# Fitting a helical minibinder to the protease Prp

A glycine leaves a bare spot on one helix of the target, and the starting binder lays a tryptophan across it. The target is the ribosomal processing cysteine protease Prp from Thermoactinomycetaceae, possibly a single domain of it. The binder has 72 residues and meets it mainly through helices 1 and 3.

Target sequence: MIQVRVKRDGQNRVKRVLITGHADYGEYGKDIVCAAVSGISIGMVNAIEQMFGVQVHRDDDGDGKIDCFLPDQVKDPDTREKIGLLLEAMVVSLENVAEAYSSYVRISDWKS

Starting binder: DDEEFLKMLIKFTKKWIEAGGDLEALIKVAEEFEKEAEKFAEENGNEPYKKVFAGFYLPMRVAIEVLEEMEQ

Structure prediction before any mutation:
Amino acid sequence: MIQVRVKRDGQNRVKRVLITGHADYGEYGKDIVCAAVSGISIGMVNAIEQMFGVQVHRDDDGDGKIDCFLPDQVKDPDTREKIGLLLEAMVVSLENVAEAYSSYVRISDWKS
Amino acid sequence: DDEEFLKMLIKFTKKWIEAGGDLEALIKVAEEFEKEAEKFAEENGNEPYKKVFAGFYLPMRVAIEVLEEMEQ
Repeated sequence: MIQVRVKRDGQNRVKRVLITGHADYGEYGKDIVCAAVSGISIGMVNAIEQMFGVQVHRDDDGDGKIDCFLPDQVKDPDTREKIGLLLEAMVVSLENVAEAYSSYVRISDWKS
Repeated sequence: DDEEFLKMLIKFTKKWIEAGGDLEALIKVAEEFEKEAEKFAEENGNEPYKKVFAGFYLPMRVAIEVLEEMEQ
């Protein structure tokens, strides 16, 4: 099962999205659920980094982990708002995948 | 079928990454994706694919709108 853990701040804005695990829907490399989650998350991380010139992911210590966040070093409030909106869009998109493949993807909050 | 669906997801993930933060490139990818998703649904049915297509389209549209605001 893929686990999507969303951390939000005191104003309910997305600060971190941690994606771990495997769907086990199909064979490794041919798993449409893994492909959907990877496509959405890697595509959005890449878009954010290209748009704002900042890194919003952490390097993976093992296979299959995607860890992205709103970095504290980004100080401009407008830039922070835009990155936050894009991370929220990513979460909503992953919720669509979880709704379609609920046995293979779970979305949960950190410290709701 | 699932094999054709997988090929489409891989294709558009690559196209999205290549477009990156370029507004005109993202618009083209989003338009192409929408057109191919509609054709796929006509040929293969919507379930369960429609929600995944929406999941790909939404972030592309939000990125486009943010870029339009930044460039205008």

All structures and binding outcomes here are computed predictions, not measurements. Each mutant is made from the best design so far and compared with it.

## The contact faces of helices 1 and 3

The binder's Phe5 rests on target Ile32, and its Val52 on target Tyr101. What follows from changing Phe5 to Met and Val52 to Thr?

Predicted affinity is much lower, so the starting design stays. Met5 still meets Ile32, but Thr52 only grazes target Ala36, Val97, Ala100 and Tyr101, and binder Phe56 loses target Ala36. A hydroxyl may suit this largely nonpolar patch poorly, though this mutant cannot separate the two mutations.

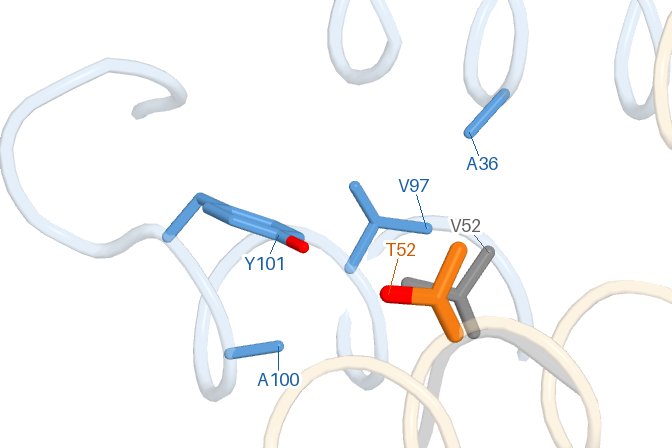
Binder Val52 to Thr, with the old side chain gray, the new one orange, and target Ala36, Val97, Ala100 and Tyr101 blue. In every panel, a dashed line is a polar contact in that particular model; some don't hold up in repeat predictions, and the text doesn't count them.

Binder Gly20, in a loop, brushes target Asn46, Ala47 and Gln50, while binder Gly55 makes a backbone hydrogen bond to target Ser93. How do Gly20 to Leu and Gly55 to Leu fare together?

The pair is predicted to be severely damaging and is dropped. The binder can no longer be placed reliably. Either site may lack room for leucine, or the loop may need glycine's flexibility.

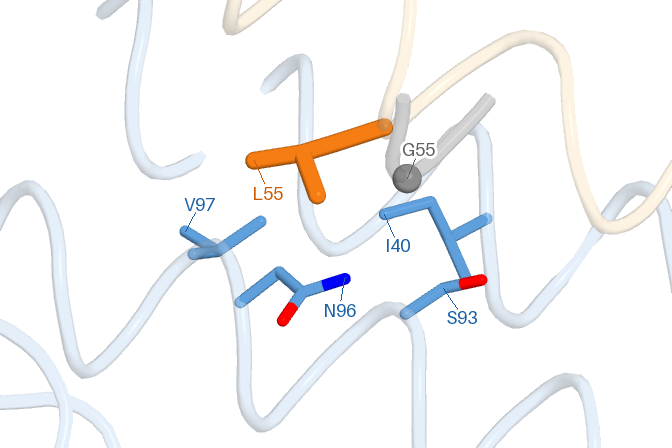
Binder Gly55 to Leu, with target Ile40, Ser93, Asn96 and Val97.

Binder Asp2 hydrogen-bonds to target Tyr25 and touches target Ile32. What does Asp2 to Phe do?

Predicted affinity falls sharply, and aspartate stays. No trustworthy bound arrangement emerges. A phenyl ring cannot replace the carboxylate's hydrogen bonding, and losing a negative charge at the start of a helix may also matter.

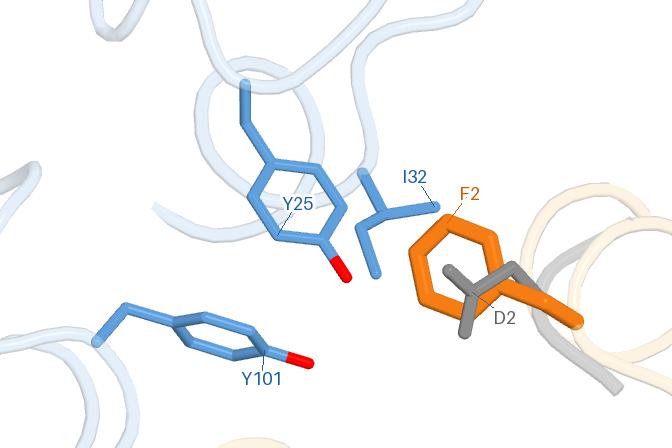
Binder Asp2 to Phe, laid onto the earlier design's pose, with target Tyr25, Ile32 and Tyr101.

## Around the target's helical glycines

Binder Trp16 covers target Ile40, Gly43 and Met44, and binder Phe56 covers target Ala36, Gly39 and Ile40. What comes of Trp16 to Met with Phe56 to Ile?

This mutant has far lower predicted affinity and is set aside. Its position on the target is uncertain. Broad rings plausibly cover the backbone exposed at glycines better than aliphatic chains do, but either mutation could be responsible.

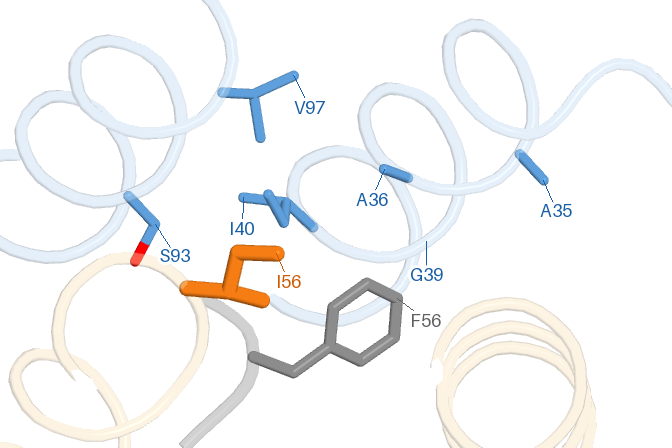
Binder Phe56 to Ile, with target Ala35, Ala36, Gly39, Ile40, Ser93 and Val97.

What if the only mutation is binder Trp16 to Gln, replacing the ring over target Ile40, Gly43 and Met44?

It is predicted to be highly damaging, so tryptophan remains. Gln16 keeps Gly43 but loses Ile40 and Met44, suggesting that a smaller, polar side chain cannot span this hydrophobic surface.

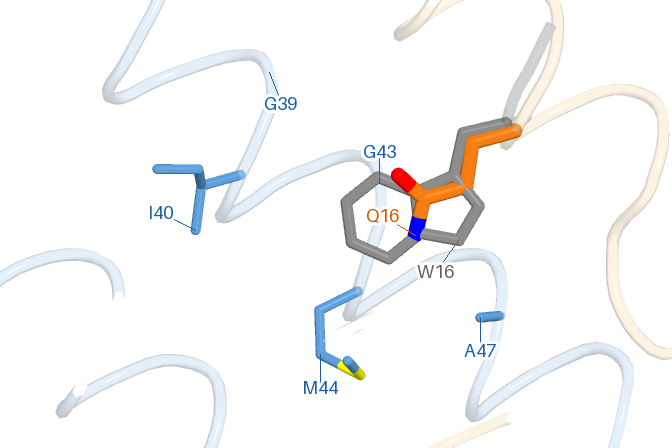
Binder Trp16 to Gln, with target Gly39, Ile40, Gly43, Met44 and Ala47.

## Helix 3 and the loop after helix 1

Binder Leu58 leans on target Val92. How does the interface respond to Leu58 to Trp?

Predicted affinity is much lower, and leucine is retained. Trp58 contacts target Ala89 instead of Val92, perhaps because the bulky ring cannot fit where leucine sits.

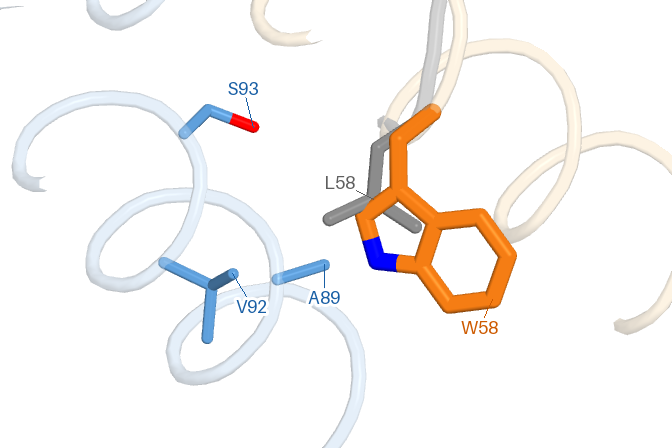
Binder Leu58 to Trp, with target Ala89, Val92 and Ser93.

In the binder's loop, Gly21 lies just within reach of target Gln50 and Met51. What is the effect of Gly21 to Tyr?

The mutation is predicted to be strongly damaging and is discarded. With no dependable model of the complex, the reason is a guess: tyrosine may crowd the target or distort the loop.

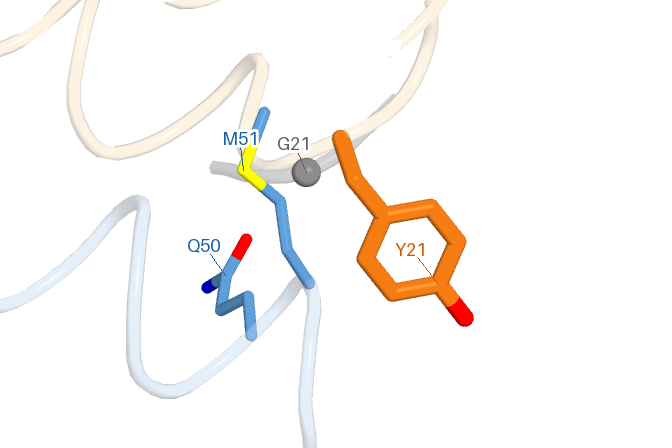
Binder Gly21 to Tyr, with target Gln50 and Met51.

Binder Ala63 skims target Met51 and Leu86, much as binder Gly21 skims target Gln50 and Met51. What happens with Gly21 to Ala and Ala63 to Ile?

Predicted affinity is higher, and both mutations are carried forward. Ala21 settles against Gln50 and Met51, with a backbone hydrogen bond to Gln50. Ile63 reaches target Met44, Ala47 and Met51, although binder Val66 loses target Leu86. Modest nonpolar additions seem to fill spare room here, but neither can be credited alone.

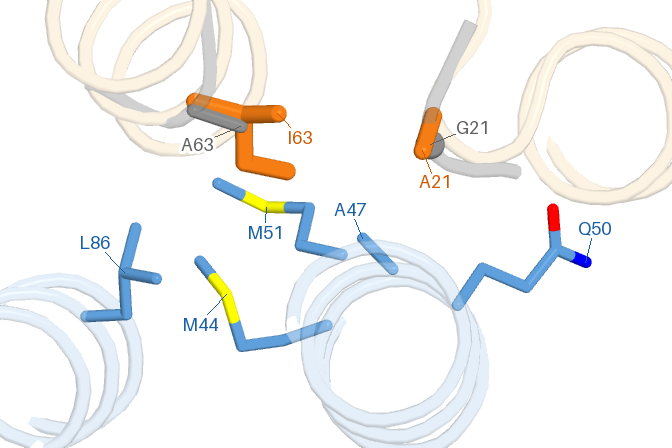
Binder Ala63 to Ile and Gly21 to Ala, with target Met44, Ala47, Gln50, Met51 and Leu86.

Binder Pro59 sits within helix 3, against target Ser93. Where does Pro59 to Ala lead?

It is predicted to be advantageous and joins the best design so far. Ala59 has only faint contact with target Met44 and Ser93. Elsewhere, binder Lys51 gains a backbone hydrogen bond to target Asn96, binder Val52 reaches target Val97, and binder Val66 regains target Leu86, while binder Ile63 loses target Met51. Proline interrupts helical hydrogen bonding, so replacing it probably lets the helix settle better along its length.

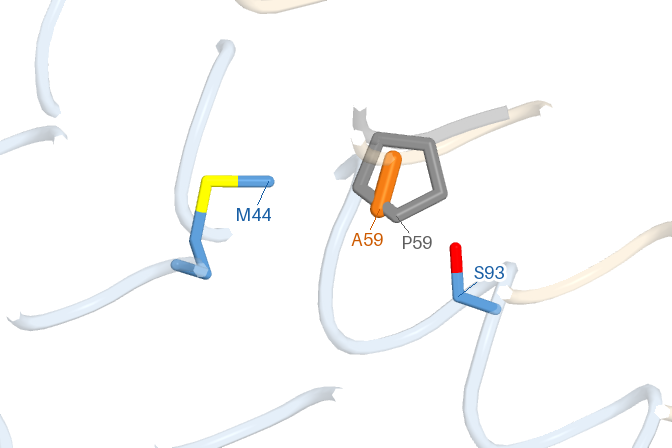
Binder Pro59 to Ala, with target Met44 and Ser93.

## The patch around target Ile40

Binder Trp16 now lies on target Ile40 and Gly43, and binder Phe56 on target Ala36, Gly39 and Ile40. What results from Trp16 to Arg with Phe56 to Met?

Predicted affinity drops steeply, and neither mutation is kept. Arg16 merely grazes Gly39, Ile40 and Gly43, and Met56 holds only Ile40. The backbone hydrogen bonds from binder Ile17 to target Asn46 and from binder Lys51 to target Asn96 vanish, as does binder Val52's contact with target Val97. The rings may together help seat both helices.

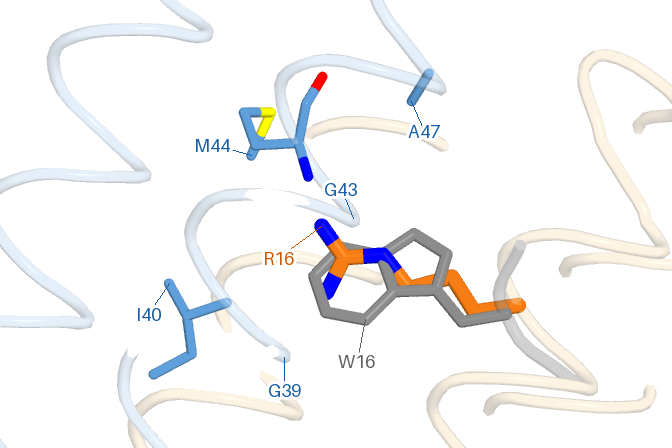
Binder Trp16 to Arg, with target Gly39, Ile40, Gly43, Met44 and Ala47.

## Along helix 1 and its neighbors

Binder Phe5 still rests on target Ile32. What does Phe5 to Met do by itself?

It is predicted to be tolerated, without a gain, so phenylalanine stays. Met5 lightly touches target Ile32 and Tyr101, suggesting that the ring is dispensable. This points to Val52 to Thr as the cause of the earlier pair's loss, although the surrounding design has since changed.

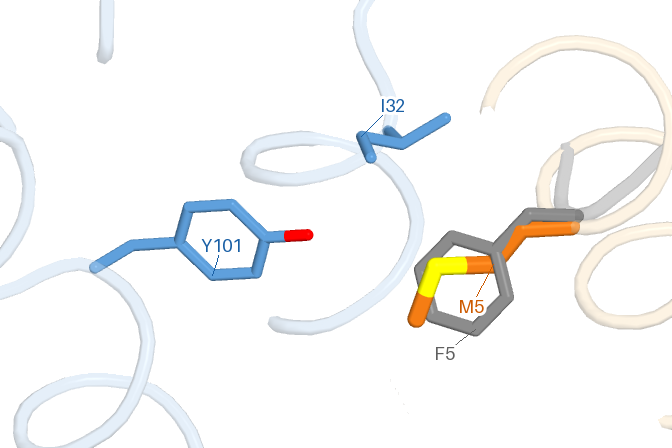
Binder Phe5 to Met, with target Ile32 and Tyr101.

Binder Ile17 makes a backbone hydrogen bond to target Asn46, whereas Ala25, in binder helix 2, has no lasting target contact. What about Ile17 to Leu with Ala25 to Lys?

Predicted affinity is about the same, and the pair is not adopted. Leu17 keeps the bond and lies against target Ile42 and Asn46. Lys25 finds no steady partner on the target, which may be why its charge is accepted.

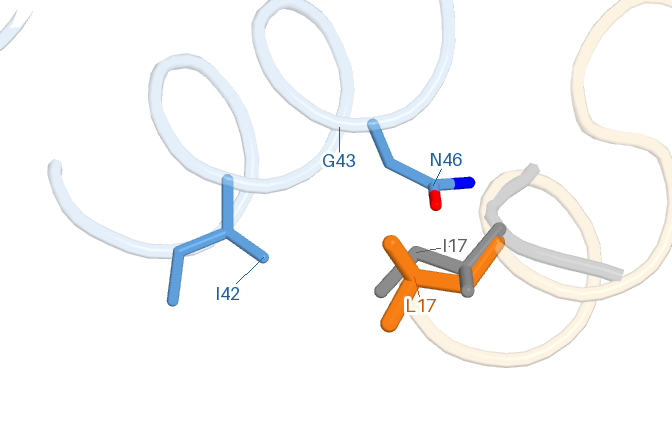
Binder Ile17 to Leu, with target Ile42, Gly43 and Asn46.

Binder Leu6 contacts target Lys30 and Ile32, and binder Pro48 contacts target Tyr101. How does a mutant with Leu6 to Ala and Pro48 to Glu compare?

The pair is predicted to be tolerated, leaving the best design so far unchanged. Both positions keep their partners, and Glu48 adds target Ala100. Binder Asp2, Glu3 and Ile10 gain packing against target Tyr25, Lys30 and Ala35, respectively, possibly offsetting leucine's lost bulk.

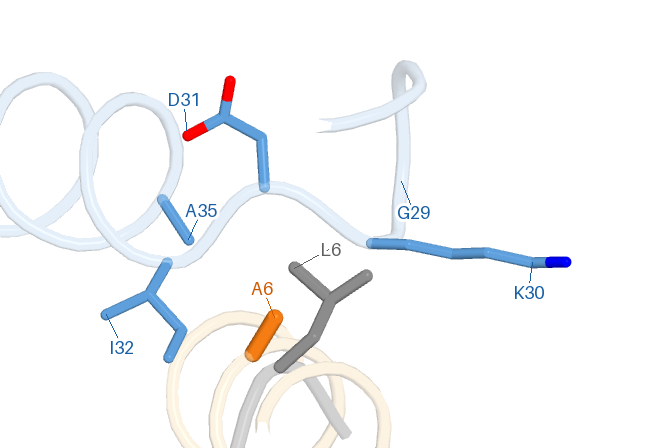
Binder Leu6 to Ala, with target Gly29, Lys30, Asp31, Ile32 and Ala35.

Binder Asp2 hydrogen-bonds to target Tyr25 and touches target Ile32, while binder Ile63 meets target Met44 and Ala47. What do Asp2 to Asn and Ile63 to Leu bring?

Predicted affinity is essentially unchanged, and neither is carried forward. Asn2 keeps Ile32 but loses the hydrogen bond, so that bond alone is unlikely to explain the result of Asp2 to Phe. Leu63 keeps its partners and adds target Leu86. Binder Leu6 shifts from target Lys30 to Asp31, binder Trp16 regains target Met44, and target Met51 trades binder Val66 for binder Met70. Side chains of similar size appear to allow an equivalent fit.

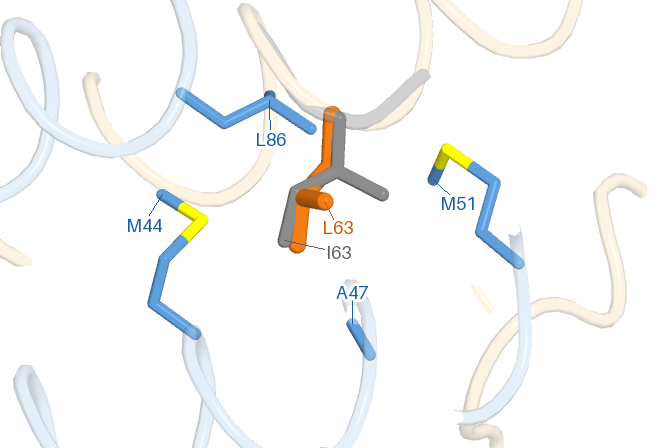
Binder Ile63 to Leu, with target Met44, Ala47, Met51 and Leu86.

Binder Leu9 lies across target Ala35 and Ala36. What is the outcome of Leu9 to Ile?

The swap is predicted to be tolerated but brings no gain, so leucine remains. Ile9 keeps only Ala35, suggesting that this position need not reach Ala36.

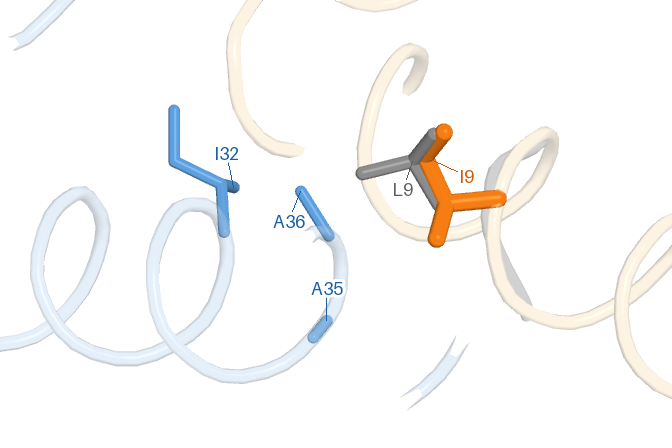
Binder Leu9 to Ile, with target Ile32, Ala35 and Ala36.

Binder Ile17 still has its backbone hydrogen bond to target Asn46. How does Ile17 to Leu fare alone?

Predicted affinity holds about level, and isoleucine stays. Leu17 again preserves the bond, as expected if its side chain takes no part in it, and adds packing against target Ile42 and Asn46. The contacts do not explain why that packing brings no benefit.

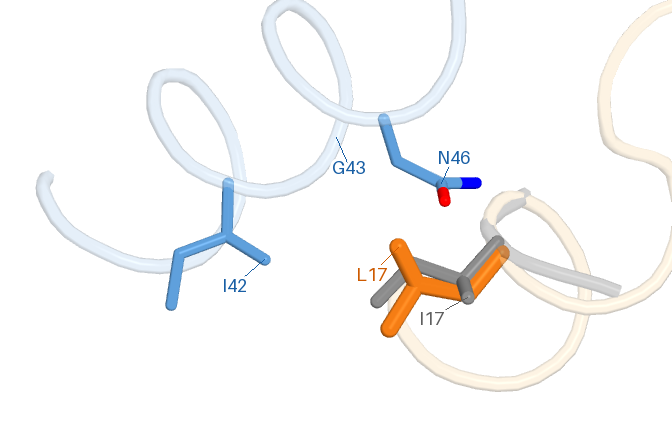
Binder Ile17 to Leu, shown beside target Ile42, Gly43 and Asn46.

## The whole interface

The best design overall carries Gly21 to Ala, Pro59 to Ala and Ala63 to Ile, and its predicted affinity is far higher than that of the starting binder. Its interface is modelled with confidence.

Final binder: DDEEFLKMLIKFTKKWIEAGADLEALIKVAEEFEKEAEKFAEENGNEPYKKVFAGFYLAMRVIIEVLEEMEQ

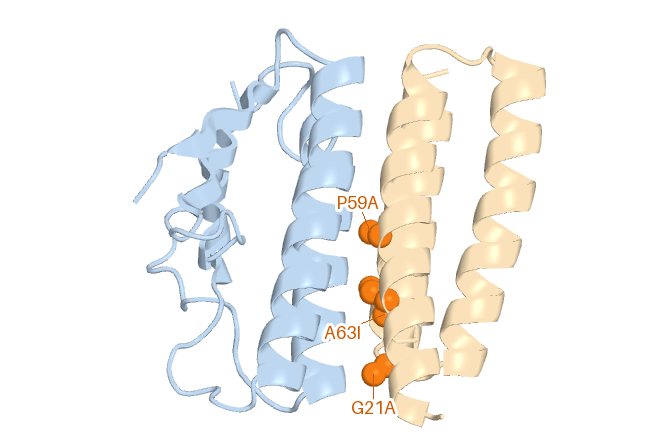
The final complex, with the target pale blue, the binder pale orange and the side chains that differ from the start as orange spheres.

The predictions favor broad aromatic side chains over the target's Gly39, Ile40 and Gly43. The case is clearest for binder Trp16, since Phe56 is only ever changed alongside it. On binder helix 3, they favor alanine over proline at 59, leucine at 58 against target Val92, and probably a nonpolar residue at 52. Near target Met44, Ala47, Gln50 and Met51, they favor a small alanine at binder position 21 combined with isoleucine or leucine at 63.

Binder positions 5, 6, 9 and 17 accept the nonpolar alternatives tried, and in paired mutants position 2 accepts asparagine and 48 accepts glutamate. The predictions argue against replacing binder Trp16 with a polar residue, placing large rings at binder positions 2, 21 or 58, and putting leucine at both binder Gly20 and Gly55.